# Fitting a minibinder to a Haloarculaceae ester cyclase

The binder covers a largely hydrophobic, helical stretch near the C-terminus of an ester cyclase from Haloarculaceae. Lysine and arginine side chains mark one end of this surface, and a histidine-bearing loop lies alongside.

Target sequence: MSRAERVRRVERVFEAFNDHDTDGIVAEMAPEGTFTDPFQDEPLAKAEFHEMCVGFFDVFPDARWERERVIGGEDSTVAVQATLYGTFEESLEHVPPTGESLALPTVSLFTMSDAGITTWRDYWDLATFKRQLGISFPAVLGHLPRMLRWKLRTL

Starting binder sequence: SIDFEGFADMTDPELRVHFNAFADETRRQVDNYPPEFAERMLANLVRDLRDIIEEEPMTDELREVLRDLVRKLQAILNYVRRQL

The binder has 84 residues and three helices, so any higher residue number belongs to the target. Every structure and outcome here is computed, and none has been confirmed by experiment. Each mutant is made from the best design so far, the incumbent, and compared with it.

## 1. T26F

Does T26F make the binder stick better to the target?

Prediction: No, binding stays roughly where it was.

Thr26, in the binder's first helix, rests against target Phe137. Phenylalanine could in principle pair with that ring, but the mutant has no reliable pose to show it doing so. The starting design stays the incumbent.

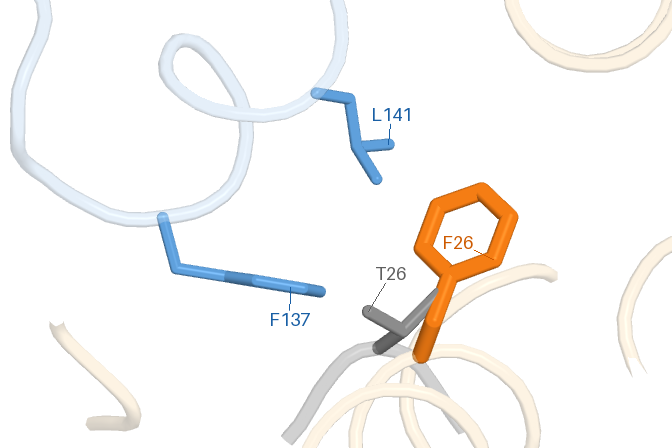
T26F is shown near target Phe137 and Leu141, with the old side chain gray, the new one orange and target residues blue. These views use one predicted model apiece and draw its polar contacts as dashes; the description keeps to bonds found in a majority of the models.

## 2. D9E and Q29R

Is the mutant with D9E and Q29R going to bind worse?

Prediction: No, about equally.

In the binder's N-terminal loop, Glu9 touches and hydrogen-bonds to target His94, as Asp9 does. In the first helix, Arg29 takes over from Gln29 against target Phe137. The longer side chains reach no new partner, and neither is kept.

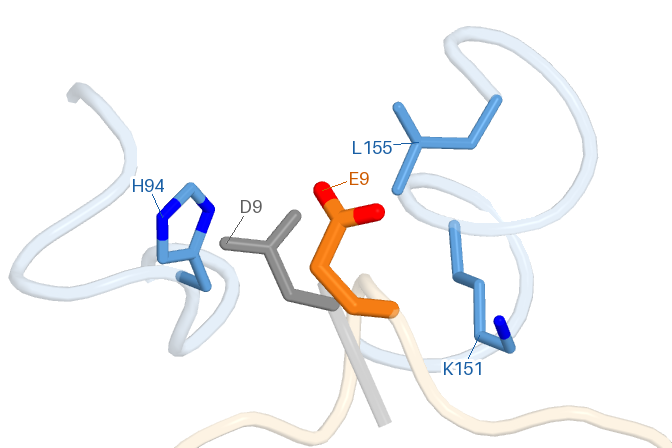
D9E is shown with target His94, Lys151 and Leu155.

## 3. M10Q, Y33F and D48W

How should the mutant with M10Q, Y33F and D48W rank against the incumbent?

Prediction: Below it.

Binder Met10 hydrogen-bonds through its backbone to target Lys151, Tyr33 covers target Phe137 and Pro138, and Asp48 meets target Pro145. The mutant cannot be placed with confidence. Added polarity at 10, a lost hydroxyl at 33 or extra bulk at 48 could each be responsible, and all three changes are dropped.

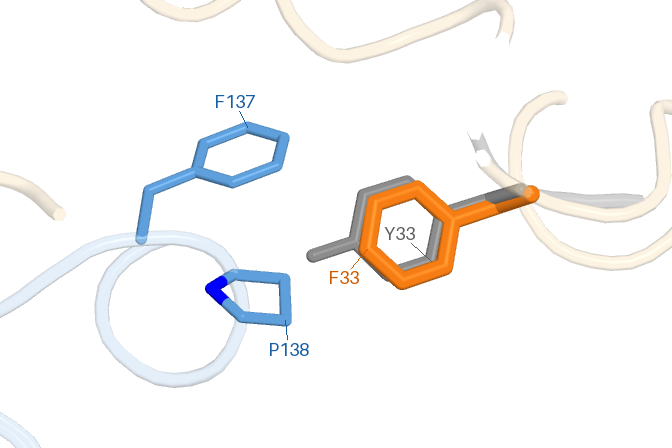
Y33F is laid onto the earlier pose beside target Phe137 and Pro138.

## 4. L45Y

Would L45Y compromise the binder's hold on the target?

Prediction: Yes, it likely would.

Leu45, in the binder's second helix, nestles among target Leu141, Leu144 and Pro145. Tyrosine is probably too large or too polar for this patch, although the mutant's uncertain pose leaves that an inference. Leucine stays.

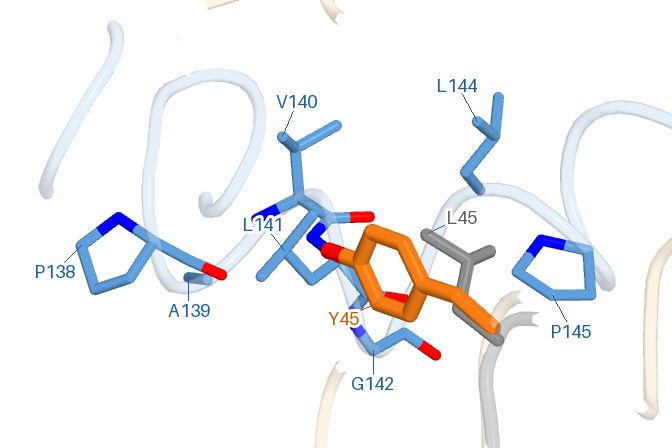
L45Y is overlaid on the earlier pose near target Leu141, Leu144 and Pro145.

## 5. L62A

What does L62A do to binding?

Prediction: It enhances binding.

Leu62, in the binder's third helix, only grazes target Leu152, and Ala62 makes no lasting contact. Elsewhere, binder Ala8 loses its contact with target Trp150. The contacts do not explain the gain, though a smaller side chain may let the helices settle differently. This mutant becomes the incumbent.

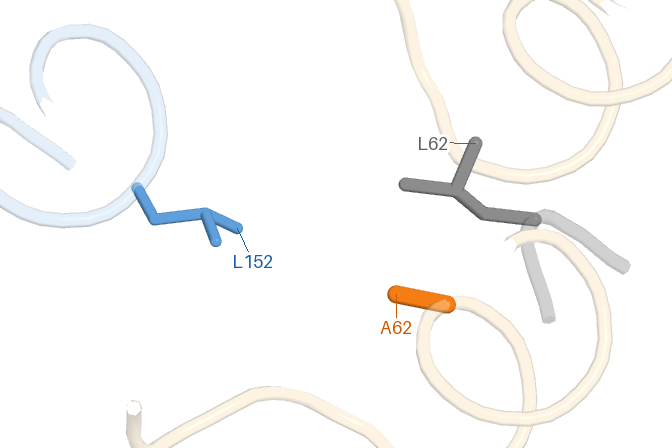
L62A is shown beside target Leu152.

## 6. I2L, G6N and A62L

Does combining I2L, G6N and A62L help, hurt or make no difference?

Prediction: It hurts.

Binder Gly6 shares a backbone hydrogen bond with target Glu93, while Ile2 and Ala62 have no regular target partner. The mutant lacks a dependable pose. Undoing the favorable L62A is a natural suspect, but the two loop changes may contribute. None is carried forward.

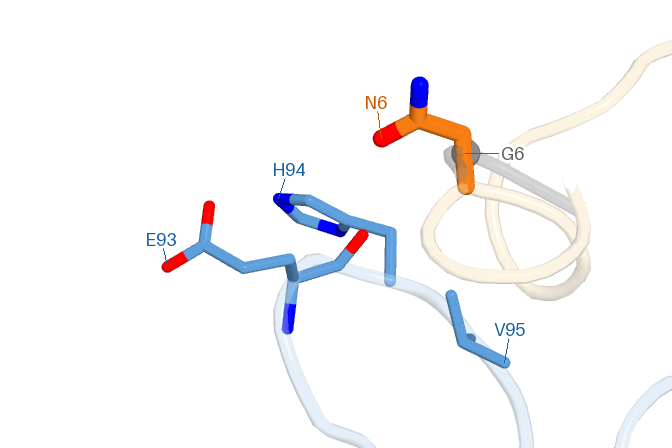
G6N is laid onto the earlier pose near target Glu93, His94 and Val95.

## 7. Y33H and E56M

Do Y33H and E56M make the binder stick better?

Prediction: No, they make binding far worse.

Glu56, in the loop after the binder's second helix, forms salt bridges with target Arg149 and Arg153 and touches Leu152. Uncharged methionine cannot make those bridges, and histidine at 33 offers target Phe137 and Pro138 a smaller, more polar ring. Either could matter, and the pose is too uncertain to decide. The incumbent stands.

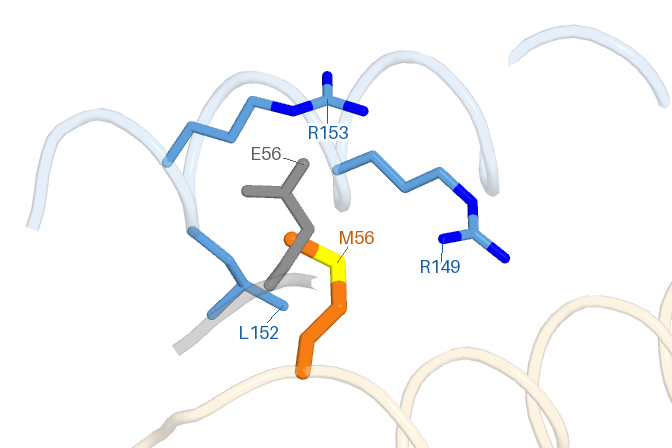
E56M is shown with target Arg149, Leu152 and Arg153.

## 8. A8L and Q29R

Will the mutant with A8L and Q29R bind worse?

Prediction: No, about equally.

Binder Ala8 touches target His94 and Pro96 and makes backbone hydrogen bonds to His94 and Lys151. Leu8 gives up those bonds and reaches target Leu144, Met147 and Leu148, while binder Phe7 loses the latter two and gains Leu144. Arg29 keeps the contact with target Phe137. Gains and losses seem to cancel, and the incumbent remains.

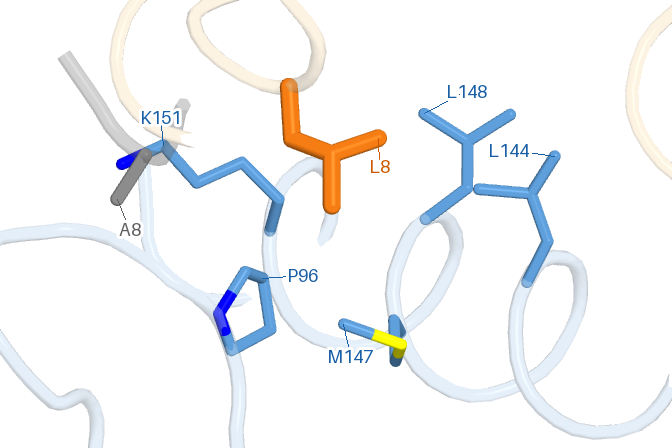
A8L is shown near target Pro96, Leu144, Met147 and Leu148, with the old binder laid onto the new pose.

## 9. D9G, E25A and Q29E

Where does the mutant with D9G, E25A and Q29E rank?

Prediction: Far below the incumbent.

Glycine removes the binder side chain that meets target His94 and may make the loop too flexible. In the first helix, Glu25 has no steady target partner, and Gln29 lies against target Phe137. Without a trustworthy pose the three effects cannot be separated, and the set is discarded.

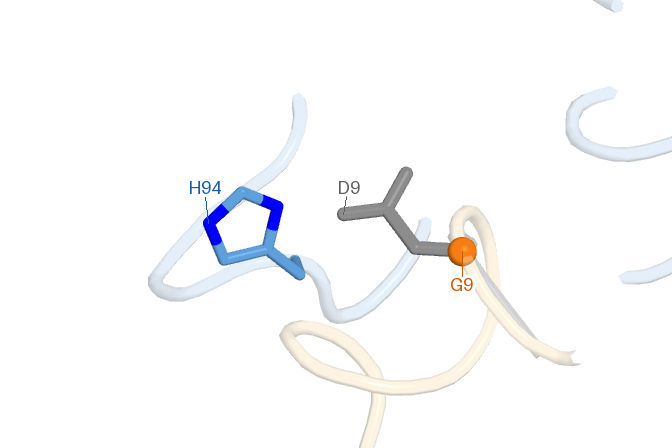
D9G is overlaid on the earlier pose beside target His94.

## 10. G6N, A8L and A38M

Would G6N, A8L and A38M compromise the binder's hold?

Prediction: Unlikely; the hold would probably tighten.

Here binder Leu8 retains the backbone bonds and contacts of Ala8 while adding packing against target Trp150 and Lys151. Met38, in the second helix, reaches target Phe137, which Ala38 does not. Asn6 loses glycine's bond to target Glu93, but binder Phe7 gains a backbone bond to Lys151. Wider hydrophobic coverage with the loop still anchored plausibly explains the gain. All three changes enter the incumbent and share the credit.

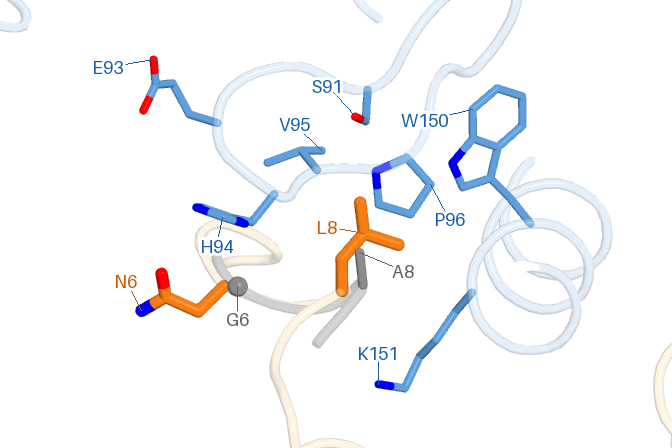
A8L and G6N are shown with target Glu93, His94, Pro96, Trp150 and Lys151.

## 11. D9E and M10R

What do D9E and M10R do to binding?

Prediction: They leave it about unchanged.

Binder Asp9 bonds to target His94, and the Met10 backbone to target Lys151. Neither replacement keeps a steady contact, and binder Phe7 lets go of target His94, Pro96 and Met147. These losses leave the even result unexplained. Neither change is adopted.

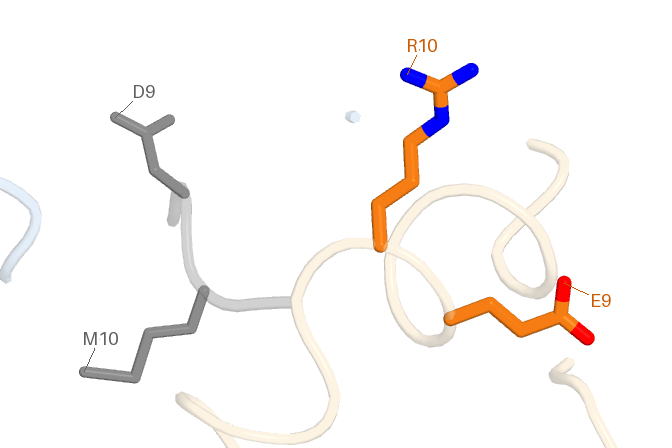
D9E and M10R are shown with the old binder laid onto the new pose and no target residue near enough to draw.

## 12. T26Q and L45M

Is the pair T26Q and L45M helpful, harmful or neutral?

Prediction: Harmful, by a wide margin.

Binder Thr26 meets target Phe137, and Leu45 sits against target Leu141, Leu144 and Pro145. No convincing pose emerges with the longer, more flexible replacements. Taken with L45Y, this suggests that position 45 depends on leucine's shape, though Gln26 may share the blame. The incumbent is retained.

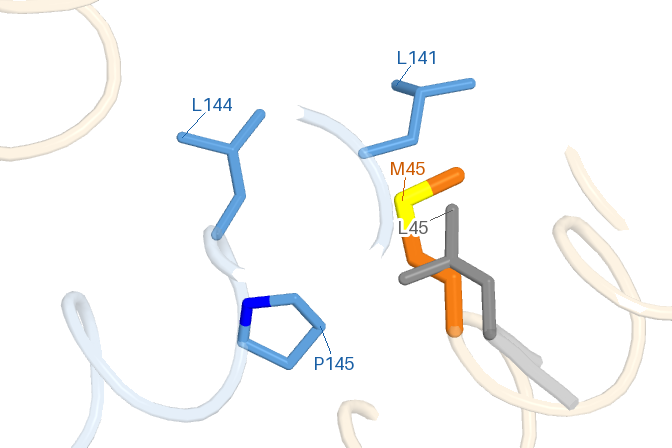
L45M is shown with target Leu141, Leu144 and Pro145.

## 13. F7Q and F19Y

Do F7Q and F19Y make the binder stick better?

Prediction: No, binding stays roughly where it was.

Binder Phe7 touches target Pro96, Met147, Leu148 and Lys151, whereas Gln7 holds none of them. In the first helix, Phe19 contacts target Leu144, but Tyr19 merely brushes Leu148. New interactions may compensate: binder Asp3 forms a salt bridge with target Lys130, and Leu8 and Met10 take over Met147 and Leu148, respectively. Both phenylalanines stay.

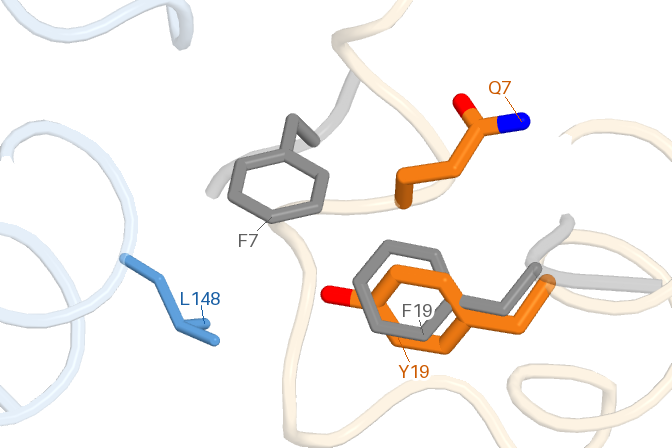
F7Q and F19Y are shown with target Leu148, the old binder overlaid on the new pose.

## 14. D9V and Q29E

Is the mutant with D9V and Q29E going to bind worse?

Prediction: No, better.

Binder Val9 lies against target His94 without aspartate's hydrogen bond, and Glu29 meets target Phe137 as glutamine does. Branched valine may stiffen the loop, but the contacts do not reveal which change helps. Both join the incumbent. In hindsight, neither Q29E nor the missing hydrogen bond seems enough to explain mutant 9.

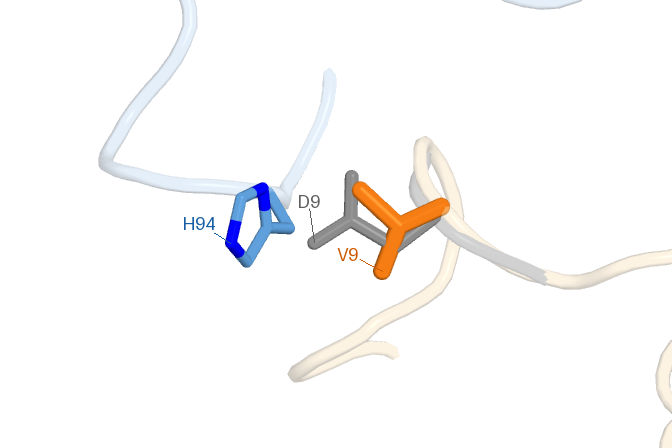
D9V is shown beside target His94.

## 15. H18F, M41A and V65T

How should the mutant with H18F, M41A and V65T rank?

Prediction: Above the incumbent.

In the binder's second helix, Ala41 preserves methionine's contact with target Leu141, and Met38 now reaches that leucine too, perhaps using the vacated space. Binder Phe4 gains target Val95 and Phe19 gains Leu148, while Phe7 loses Met147. Positions 18 and 65 have no steady target contact before or after, so any contribution is probably indirect. All three changes are carried forward.

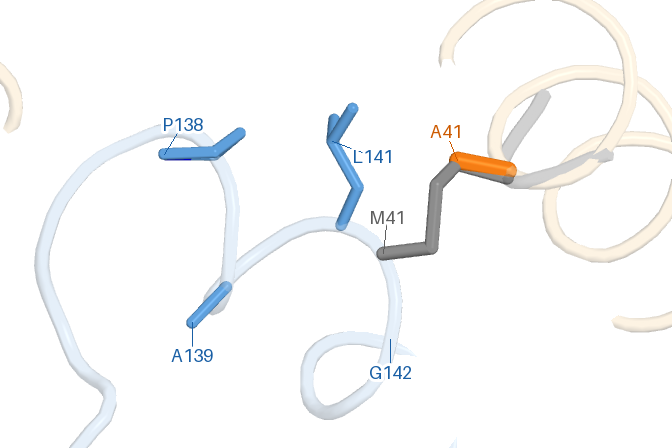
M41A is shown with target Pro138, Ala139, Leu141 and Gly142.

## 16. V9E and L49Y

Would V9E and L49Y compromise the binder's hold?

Prediction: Yes, probably severely.

Binder Glu9 touches target His94, as valine does. In the second helix, Leu49 only skims target Leu148, whereas Tyr49 presses against Leu144, Pro145 and Leu148. Meanwhile binder Leu45 loses Leu144, and Met38 loses target Phe137. The tyrosine may wedge better-fitting neighbors away, though giving up Val9 could also be costly. Both changes are dropped.

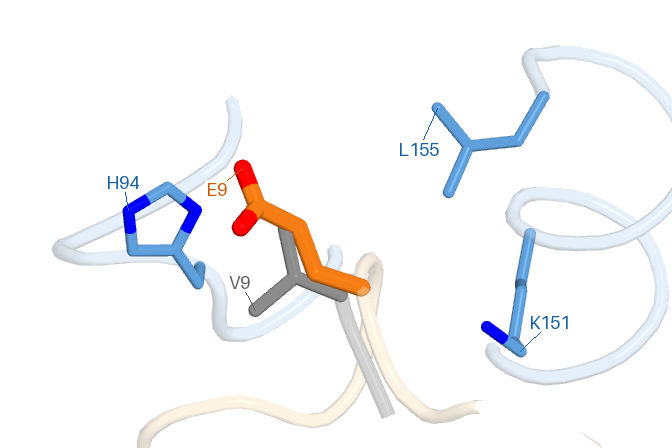
V9E is shown with target His94, Lys151 and Leu155.

## 17. F7D and L45I

What do F7D and L45I do to binding?

Prediction: They greatly impair it.

Binder Asp7 loses all of phenylalanine's steady contacts, the pose shifts, and binder Phe4 leaves target Val95, Leu144 and Met147. Ile45 keeps leucine's partners. Since neutral glutamine is tolerated at 7 in mutant 13, a charge beside this hydrophobic surface may be the problem, although isoleucine's different branching cannot be excluded. The incumbent stands.

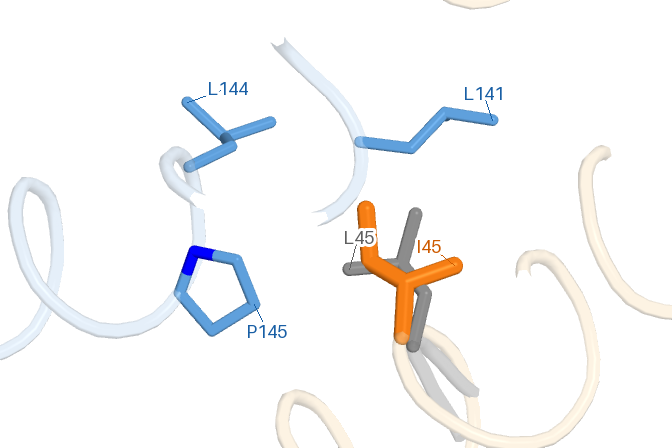
L45I is shown near target Leu141, Leu144 and Pro145, with the old binder laid onto the new pose.

## What this target wants from a binder

The best design is mutant 15, which has a confidently modelled interface and is predicted to bind far better than the start. It carries G6N, A8L, D9V, H18F, Q29E, A38M, M41A, L62A and V65T.

Final binder sequence: SIDFENFLVMTDPELRVFFNAFADETRREVDNYPPEFMERALANLVRDLRDIIEEEPMTDEARETLRDLVRKLQAILNYVRRQL

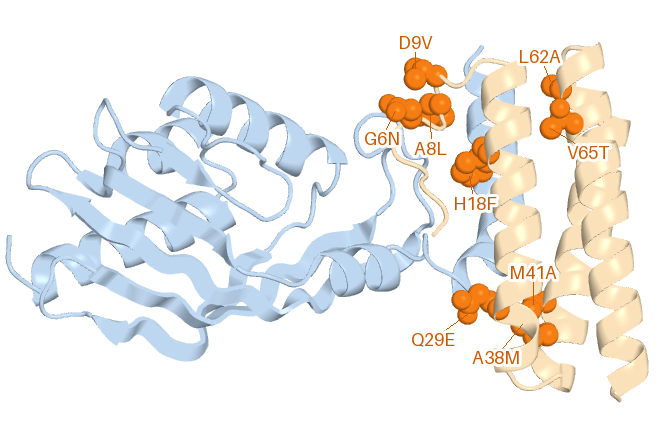
The final complex is shown with the target pale blue, the binder pale orange and side chains that differ from the start as orange spheres.

The predictions favor a hydrophobic center, with binder Phe4, Phe19, Phe22, Leu45 and Ile52 covering the target surface around Leu141, Leu144, Pro145 and Leu148. At one edge, binder Tyr33 and Met38 cover target Phe137. At the other, acidic Glu55 and Glu56 pair with target Arg149, and Glu56 also with Arg153.

In the binder's N-terminal loop, they favor hydrophobic Leu8 and Val9, with nearby backbone groups bonding to target His94 and Lys151. They also favor alanine at 62 and, in combination, at 41. Only L62A earns its credit alone.

They disfavor tyrosine at 45 and, less certainly because the changes come in groups, other replacements for Leu45, aspartate at 7, glycine at 9, tyrosine at 49 and loss of the charge at 56. Extra bulk appears most useful where it extends the packing and leaves existing contacts in place.